The binder covered an exposed strand near the C-terminus of UPF0102 protein SAMN04487966_102139 from Micrococcus terreus, along with a neighbouring helix and nearby loops. Structures and binding outcomes alike were predictions, with no measured affinities behind them.

Target sequence: MQTQQTDQTSSADETTRHVPVASTAHTALGRYGEDLAARWLQDQGYRILDRNWRCPAGELDIVAEVQGWWVAVEVKTRRGVGYGEPFESINRRKLQRLHRLARAWAAEHPGVSHRDRWRVDAVSVLIPAGGGLKIELLKDLQP

Starting design, a 69-residue minibinder: SERITQDFFLRPDGSVFPLSAEEIMKEGGFTPNQMQKILSEKLKNVKDEKEAKKVLKKLKKKVKKAKKQ

Predicted starting complex, target first:
């Protein structure tokens, strides 16, 4: 048995061993949610250009292209009973930072077409306590 | 801003199977949060995607029947 990211419960090693327990959001749960979001976005017609891009000013979770738009996609993954609006945490200041980071990404990738057609999208991945999984996509967040 | 929602059945191995809940949400006049709560309740003891599909089919029929009067 490989080292697990979840607690050892009666059926954890066969039931949900590949779905991390939410307690350290930056590590395994965040990676699971981001991977799922990326695959789902591809099904939605997004072409993934980069993931987890970092620079001194910050980071971008996903950079993609869709229908002539270049898109920075912020991903938030949660587990549990909290059903609050996940996109309320993306305030004007964070949105402005994401746009600045998108421009920085573009400067490092000079072949990017339609550079003035950038937008920011957000994806929420929720794993409720009762079962199931929900993805929400909010397109074109406005400052 | 445009909002798109997709519900999934979550398998024990972490893979997902998409569920067709959008029609139910629209027909029933549910918000996304209400729909998520309904799905959590209805799928609480469901063991596989075959059962999940049956549950959704029954829920869809129930919602359509209620609108028909």
């Amino acid at each position: 048995m490989q080292t697990q990211q979840t607690d050892q419960t009666s059926s954890a090693d066969e039931t949900t061993r590949h779905v991390p327990v939410a307690s350290t959001a930056h590590t395994a749960l965040g990676r699971y949610g981001e991977d799922l979001a990326a695959r789902w976005l591809q099904d939605q017609g997004y072409r993934i250009l980069d993931r987890n891009w970092r620079c001194p000013a910050g980071e971008l979770d996903i950079v993609a292209e869709v229908q002539g738009w270049w898109v920075a996609v912020e991903v938030k993954t949660r587990r549990g009973v909290g059903y609050g609006e996940p996109f309320e945490s993306i305030n004007r200041r964070k949105l402005q930072r994401l746009h600045r980071l998108a421009r920085a990404w573009a400067a490092e990738h000079p072949g990017v077409s339609h550079r003035d057609r950038w937008r920011v999208d957000a994806v929420s991945v929720l794993i409720p306590a009762g079962g199931g999984l929900k993805i929400e996509l909010l397109k074109d967040l406005q400052p | 801003s445009e909002r798109i929602t997709q519900d999934f059945f979550l398998r024990p191995d972490g893979s997902v199977f998409p569920l067709s809940a959008e029609e139910i949400m629209k027909e029933g006049g549910f918000t996304p949060n209400q729909m998520q709560k309904i799905l959590s309740e209805k799928l609480k003891n469901v063991k596989d995607e075959k059962e999940a599909k049956k549950v959704l089919k029954k829920l869809k029929k129930k919602v359509k029947k209620a609108k028909k009067q």

The binder's first strand paired with the target's through backbone hydrogen bonds from E2, I4, Q6 and F8, while Q36 on its second helix rested on target L126, P128 and K134. Each candidate was built on the best design so far, called the template. All replacements were in the binder.

In the R3G+Q6L+F8I variant, the predicted interaction with the target was greatly weakened. No reliable bound structure emerged. R3 had formed salt bridges with target E85 and E136, Q6 had touched target W40, and F8 had packed against target W40, L133 and I135. Losing a charge and an aromatic ring together plausibly undermined the strand.

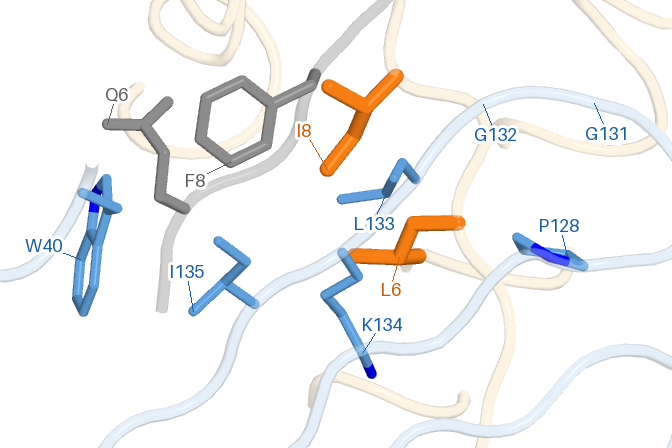
F8I and Q6L, overlaid on the template's pose near target W40, L133 and I135, with old side chains gray, new ones orange and target residues blue. The close-ups each come from a single predicted structure, whose polar contacts are dashed; some don't hold up in repeat predictions, and the text doesn't count them.

The predicted effect of E2Q+R3Y+D13Y was much weaker binding. The binder could not be placed with confidence. Neutral side chains could not reproduce the salt bridges from E2 to target K139 or from R3 to the target's glutamates. D13, in a loop, had only grazed target H18.

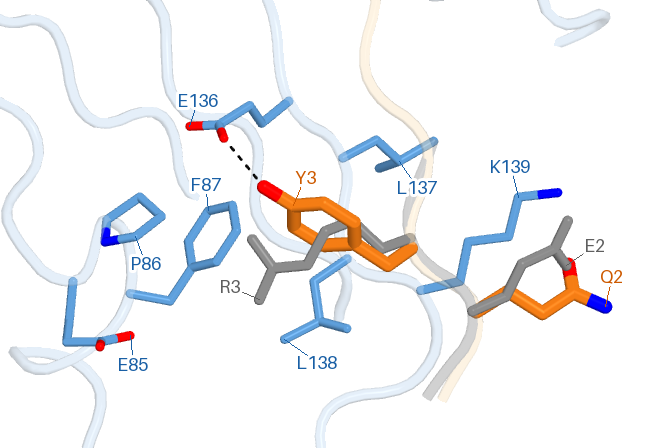
R3Y and E2Q beside target E85, F87, E136 and K139.

Predicted affinity after F8H+V16I+N33V stood far below the template's. The binding mode became uncertain. Histidine offered a smaller, more polar ring for F8's hydrophobic site, a possible cause. V16, on the second strand, had touched target L36, while N33, on the second helix, had been marginal.

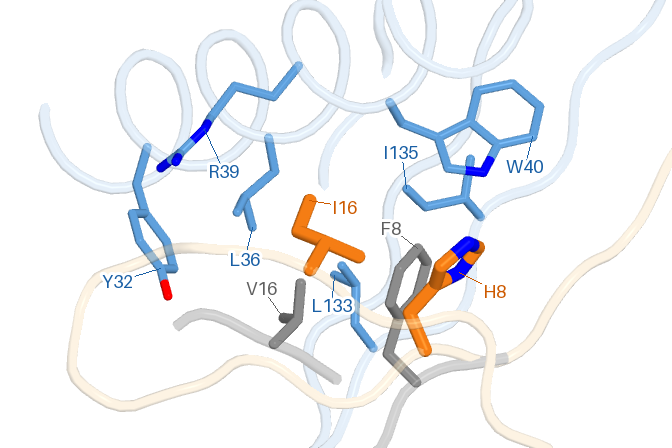
F8H and V16I near target L36, W40, L133 and I135.

Relative to the template, E2L+D13P+K44R was predicted to bind much worse. No dependable complex was obtained. D13 and K44 had contributed little direct contact, so suspicion fell on the loss of E2's charge opposite target K139, although proline could also have strained the loop.

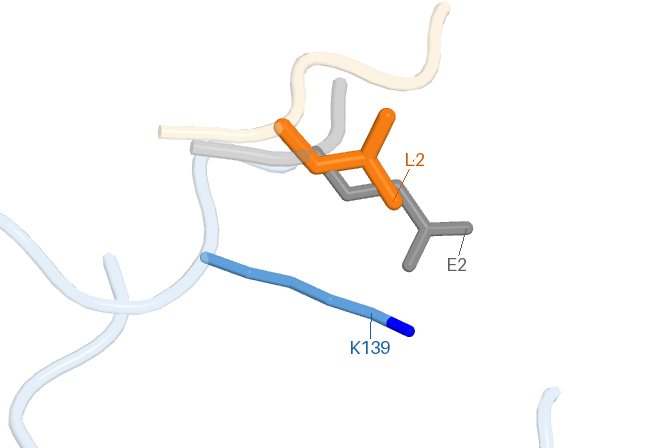
E2L beside target K139.

Logged S20P+Q36F+S40N. Predicted affinity for the target: improved. F36 met the same target residues as glutamine had, L126, P128 and K134, but its ring presumably suited their hydrocarbon surfaces better. Where S40 had only brushed the target, N40 packed against P128 and hydrogen-bonded to the G130 backbone. P20, like the serine, made no lasting contact. Binder L10 lost its packing on target G132 but gained a backbone bond to G131, which binder L43 now also touched. The three replacements were carried forward together as the new template.

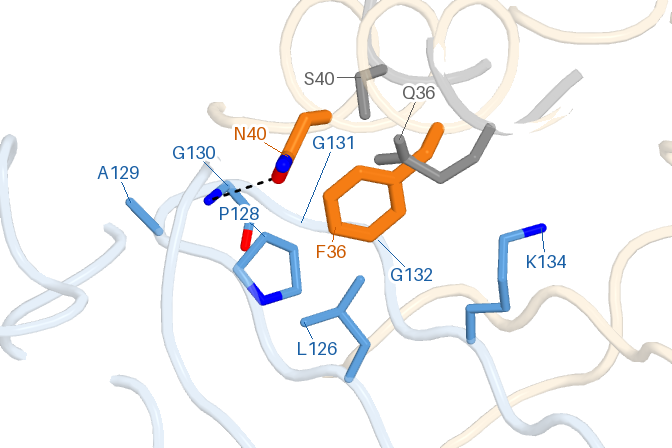
Q36F and S40N near target L126, P128, G130 and K134.

In the I4F+G14D+N40W variant, the modelled interaction was severely weakened. It had no trustworthy pose. I4 had fitted against target W40 and L137, G14's backbone had bonded to target Y32, and N40 had bonded to the target's G130 loop. Each replacement added bulk, so crowding was conceivable at any of them.

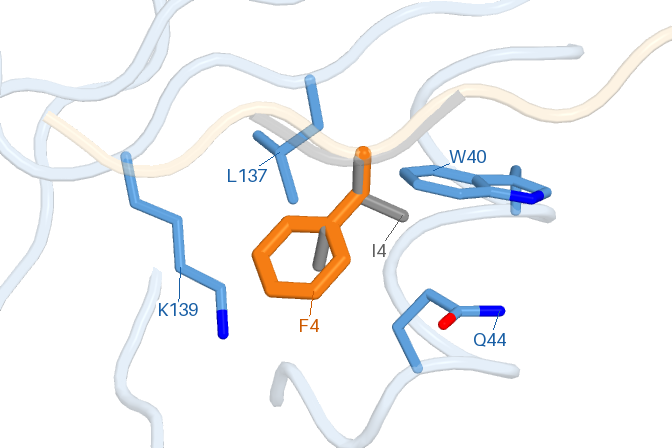
I4F near target W40, Q44 and L137.

The expected effect of E2Q+Q6E+P12V was far weaker binding. Its placement was unresolved. The salt-bridging charge of E2 was removed again, a new charge was set beside target W40, and the loop lost a proline that had scarcely reached target R17 and H18.

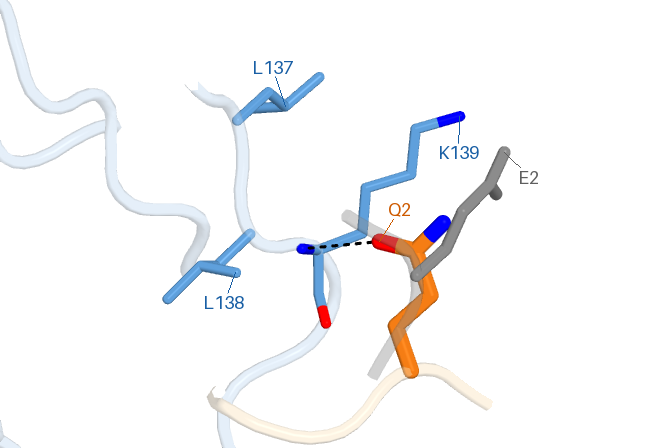
E2Q beside target L137, L138 and K139.

Computed affinity after E2F+I4E+D13Y fell far below the template's. No convincing pose remained. Besides removing the acid opposite target K139, this candidate put a carboxylate where isoleucine had covered target W40 and L137, probably a costly place for a charge.

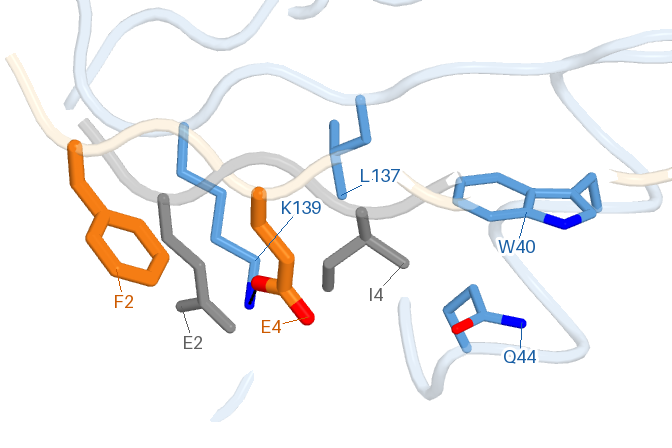
I4E and E2F near target W40, L137 and K139.

Relative to the template, Q6D+P12W+D13H was expected to bind far worse. The complex could not be modelled reliably. Aspartate shortened and charged the side chain beside target W40, while the other replacements remade a loop that hardly met the target. The old contacts did not reveal which mattered.

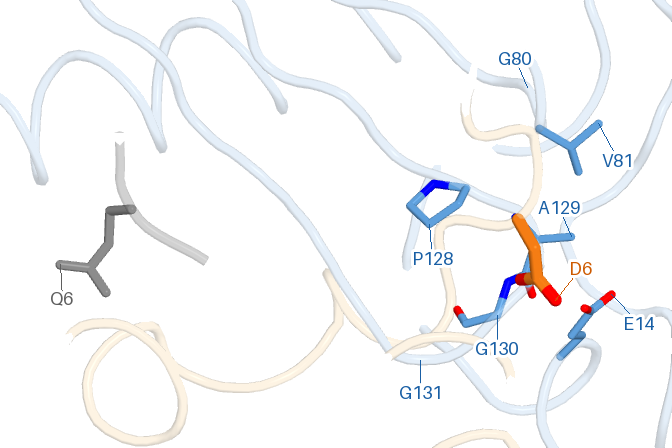
Q6D, overlaid on the template's pose, with target V81, P128 and G131 among the residues drawn.

Logged D7F+K37E+L56M. Predicted affinity for the target: greatly improved. On the first strand, F7 traded aspartate's salt bridge with target K134 for packing against that lysine, whose long aliphatic stem can support a ring. On the second helix, K37 had lacked a steady partner, whereas E37 leaned against target V81 and hydrogen-bonded to the G82 backbone. Position 56 stayed out of contact. Binder Q6 gained a hydrogen bond to target W40, and binder F9 and L10 gained packing on target G131 and P128, respectively, though N40 lost its packing on P128. The broader interface probably explained the gain, which no single replacement could claim. This candidate became the template.

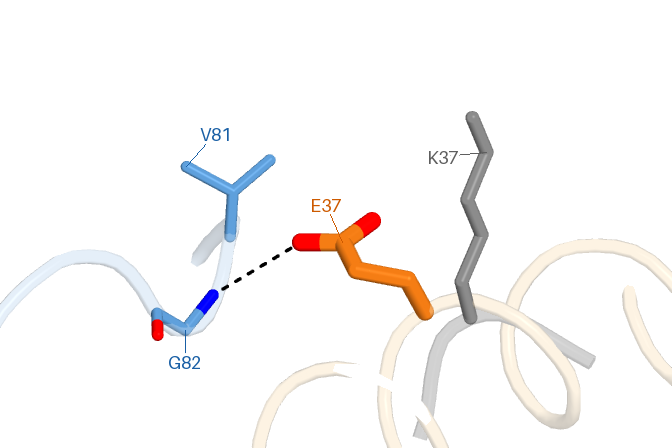
K37E beside target V81 and G82.

In the Q6L+F8Y+G14E variant, the predicted interaction was sharply weakened. L6 still lay against target W40 but lost the hydrogen bond to it. Y8 kept phenylalanine's contacts and bonded to W40 itself, and E14 kept the backbone bond to target Y32 while adding packing there. The contacts did not explain so large a drop; burying a hydroxyl or giving up glycine's flexibility may have been costly.

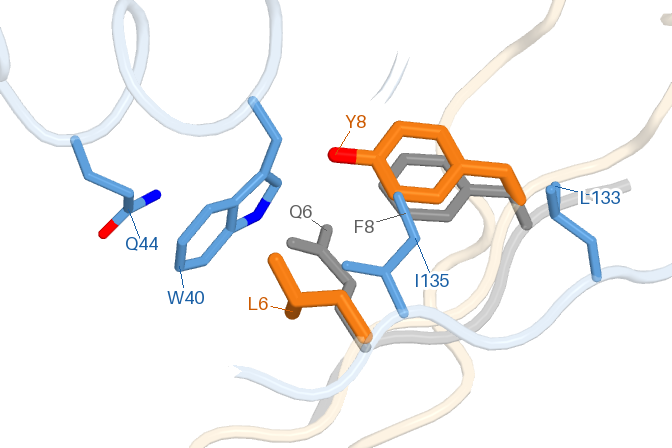
F8Y and Q6L near target W40, L133 and I135.

The computed effect of F36M+E37N+L43R was much weaker binding. In this template, F36 had spanned target G80, V81, L126, I127, P128, G132 and K134. M36 reached L133 but let go of G80, V81 and I127, and N37 lost glutamate's hold on V81 and G82. R43 added target G130 to leucine's G131 contact, while binder L10 lost its P128 packing and G131 bond. The helix seemed to have stopped bridging the two target loops.

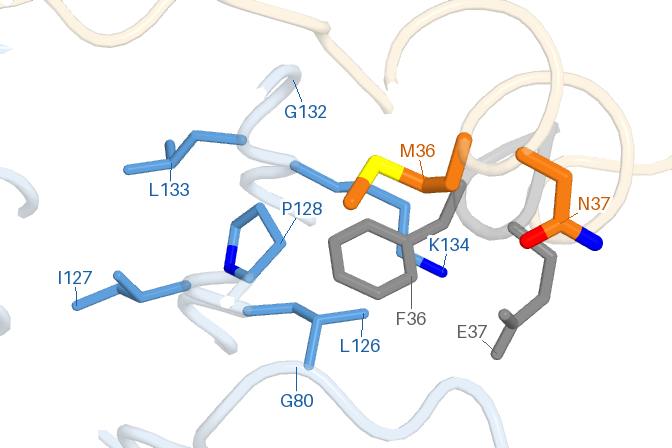
F36M and E37N with target G80, L126, P128 and K134.

Predicted affinity after R11F+E27I+N33D stood about level with the template's. N33 had by then been hydrogen-bonded to target K134 and the G84 backbone; D33 formed a salt bridge with K134 instead, apparently an even exchange. F11 only skimmed target R17, and position 27 remained away from the interface. The template was kept.

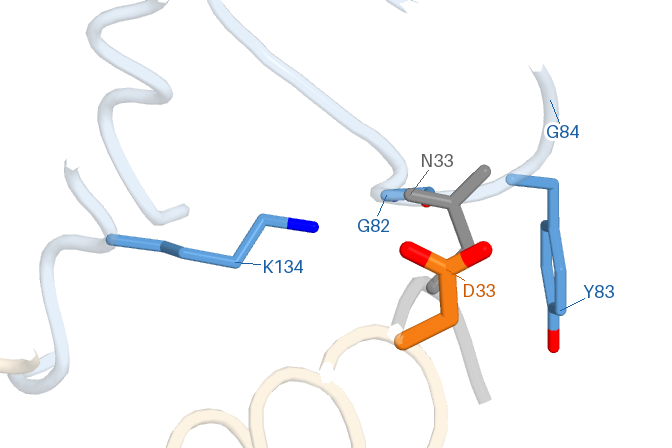
N33D near target G84 and K134.

Relative to the template, Q6D+L10T+F36V was predicted to bind worse. D6 preserved glutamine's contacts, including the hydrogen bond to target W40. T10 kept the backbone bond to target G131 but lost leucine's packing on P128 and L133. V36 touched target L133 but no longer reached G80, V81, I127 or G132. Reduced hydrophobic coverage was the likeliest explanation.

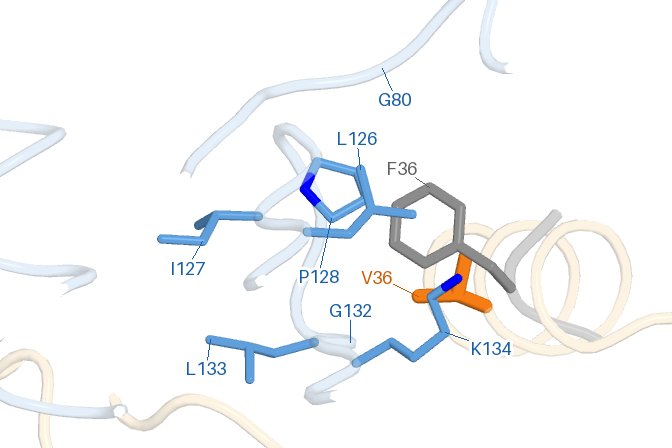
F36V near target G80, L126, P128 and K134.

Logged I4K+F36K+L43F. Predicted affinity for the target: greatly worsened. The binder shifted. K36 left the hydrophobic patch for target Y83 and G84 and lay close to target K134, where like charges presumably repelled. K4 retained W40 packing and the backbone bond to target L137, but its side chain swapped L137 for Q44. F43 lost target G131 and barely met G130, and binder F8 came away from W40.

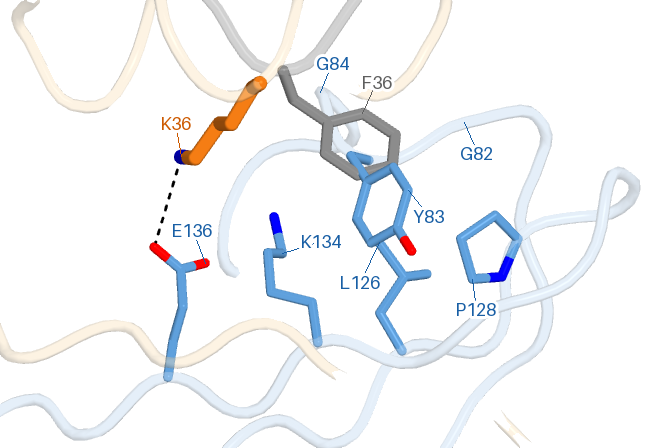
F36K near target Y83, G84 and K134.

In the R3K+I4L+N33D variant, the predicted interaction was essentially preserved. K3 kept a salt bridge to target E136, though not the contacts with E85 and F87. L4 kept W40 packing and the backbone bond to target L137 but no longer rested its side chain on L137, and D33 again paired with target K134. Retaining a positive charge and an aliphatic side chain apparently sufficed. The template was unchanged.

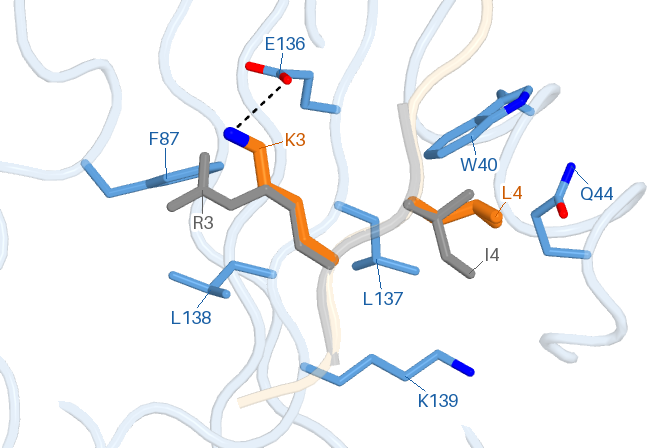
I4L and R3K near target W40, F87, E136 and L137.

The best design overall combined S20P+Q36F+S40N with D7F+K37E+L56M. It had a confidently modelled interface and was predicted to bind far better than the start.

Final design: SERITQFFFLRPDGSVFPLPAEEIMKEGGFTPNQMFEILNEKLKNVKDEKEAKKVMKKLKKKVKKAKKQ

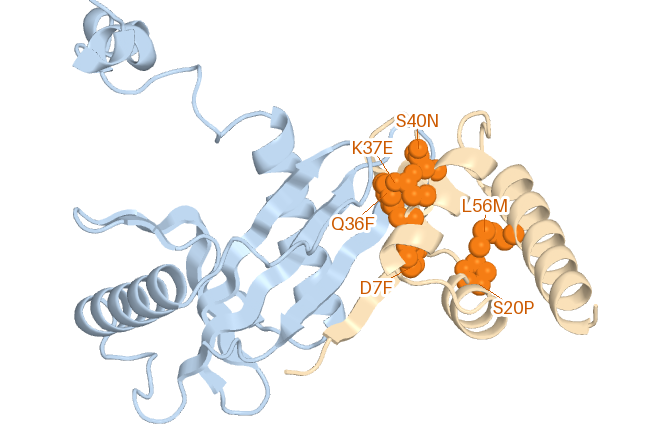
The final complex, with the target pale blue, the binder pale orange and side chains differing from the start as orange spheres.

The predictions favored a binder strand paired along target L133 to K139, although replacements always came in groups, so individual preferences remained inferences. That strand did best with glutamate at position 2 facing target K139, arginine or lysine at 3 facing E136, and isoleucine or leucine at 4 on W40. It also carried glutamine at 6, phenylalanine at 7 against target K134, phenylalanine at 8 on W40, L133 and I135, and leucine at 10 on P128 and L133, followed by glycine at 14 near Y32.

On the binder's second helix, the predictions favored phenylalanine at 36 across the target's L126 and P128 patch, glutamate at 37 and asparagine at 40 bonding to target loop backbones, and leucine at 43 on G131. Position 33 accepted asparagine or aspartate. The predictions disfavored candidates that removed the charge at 2 or 3, put a charge at 4 or 36, replaced binder F8 or G14, or shrank the hydrophobic side chains at 10 and 36.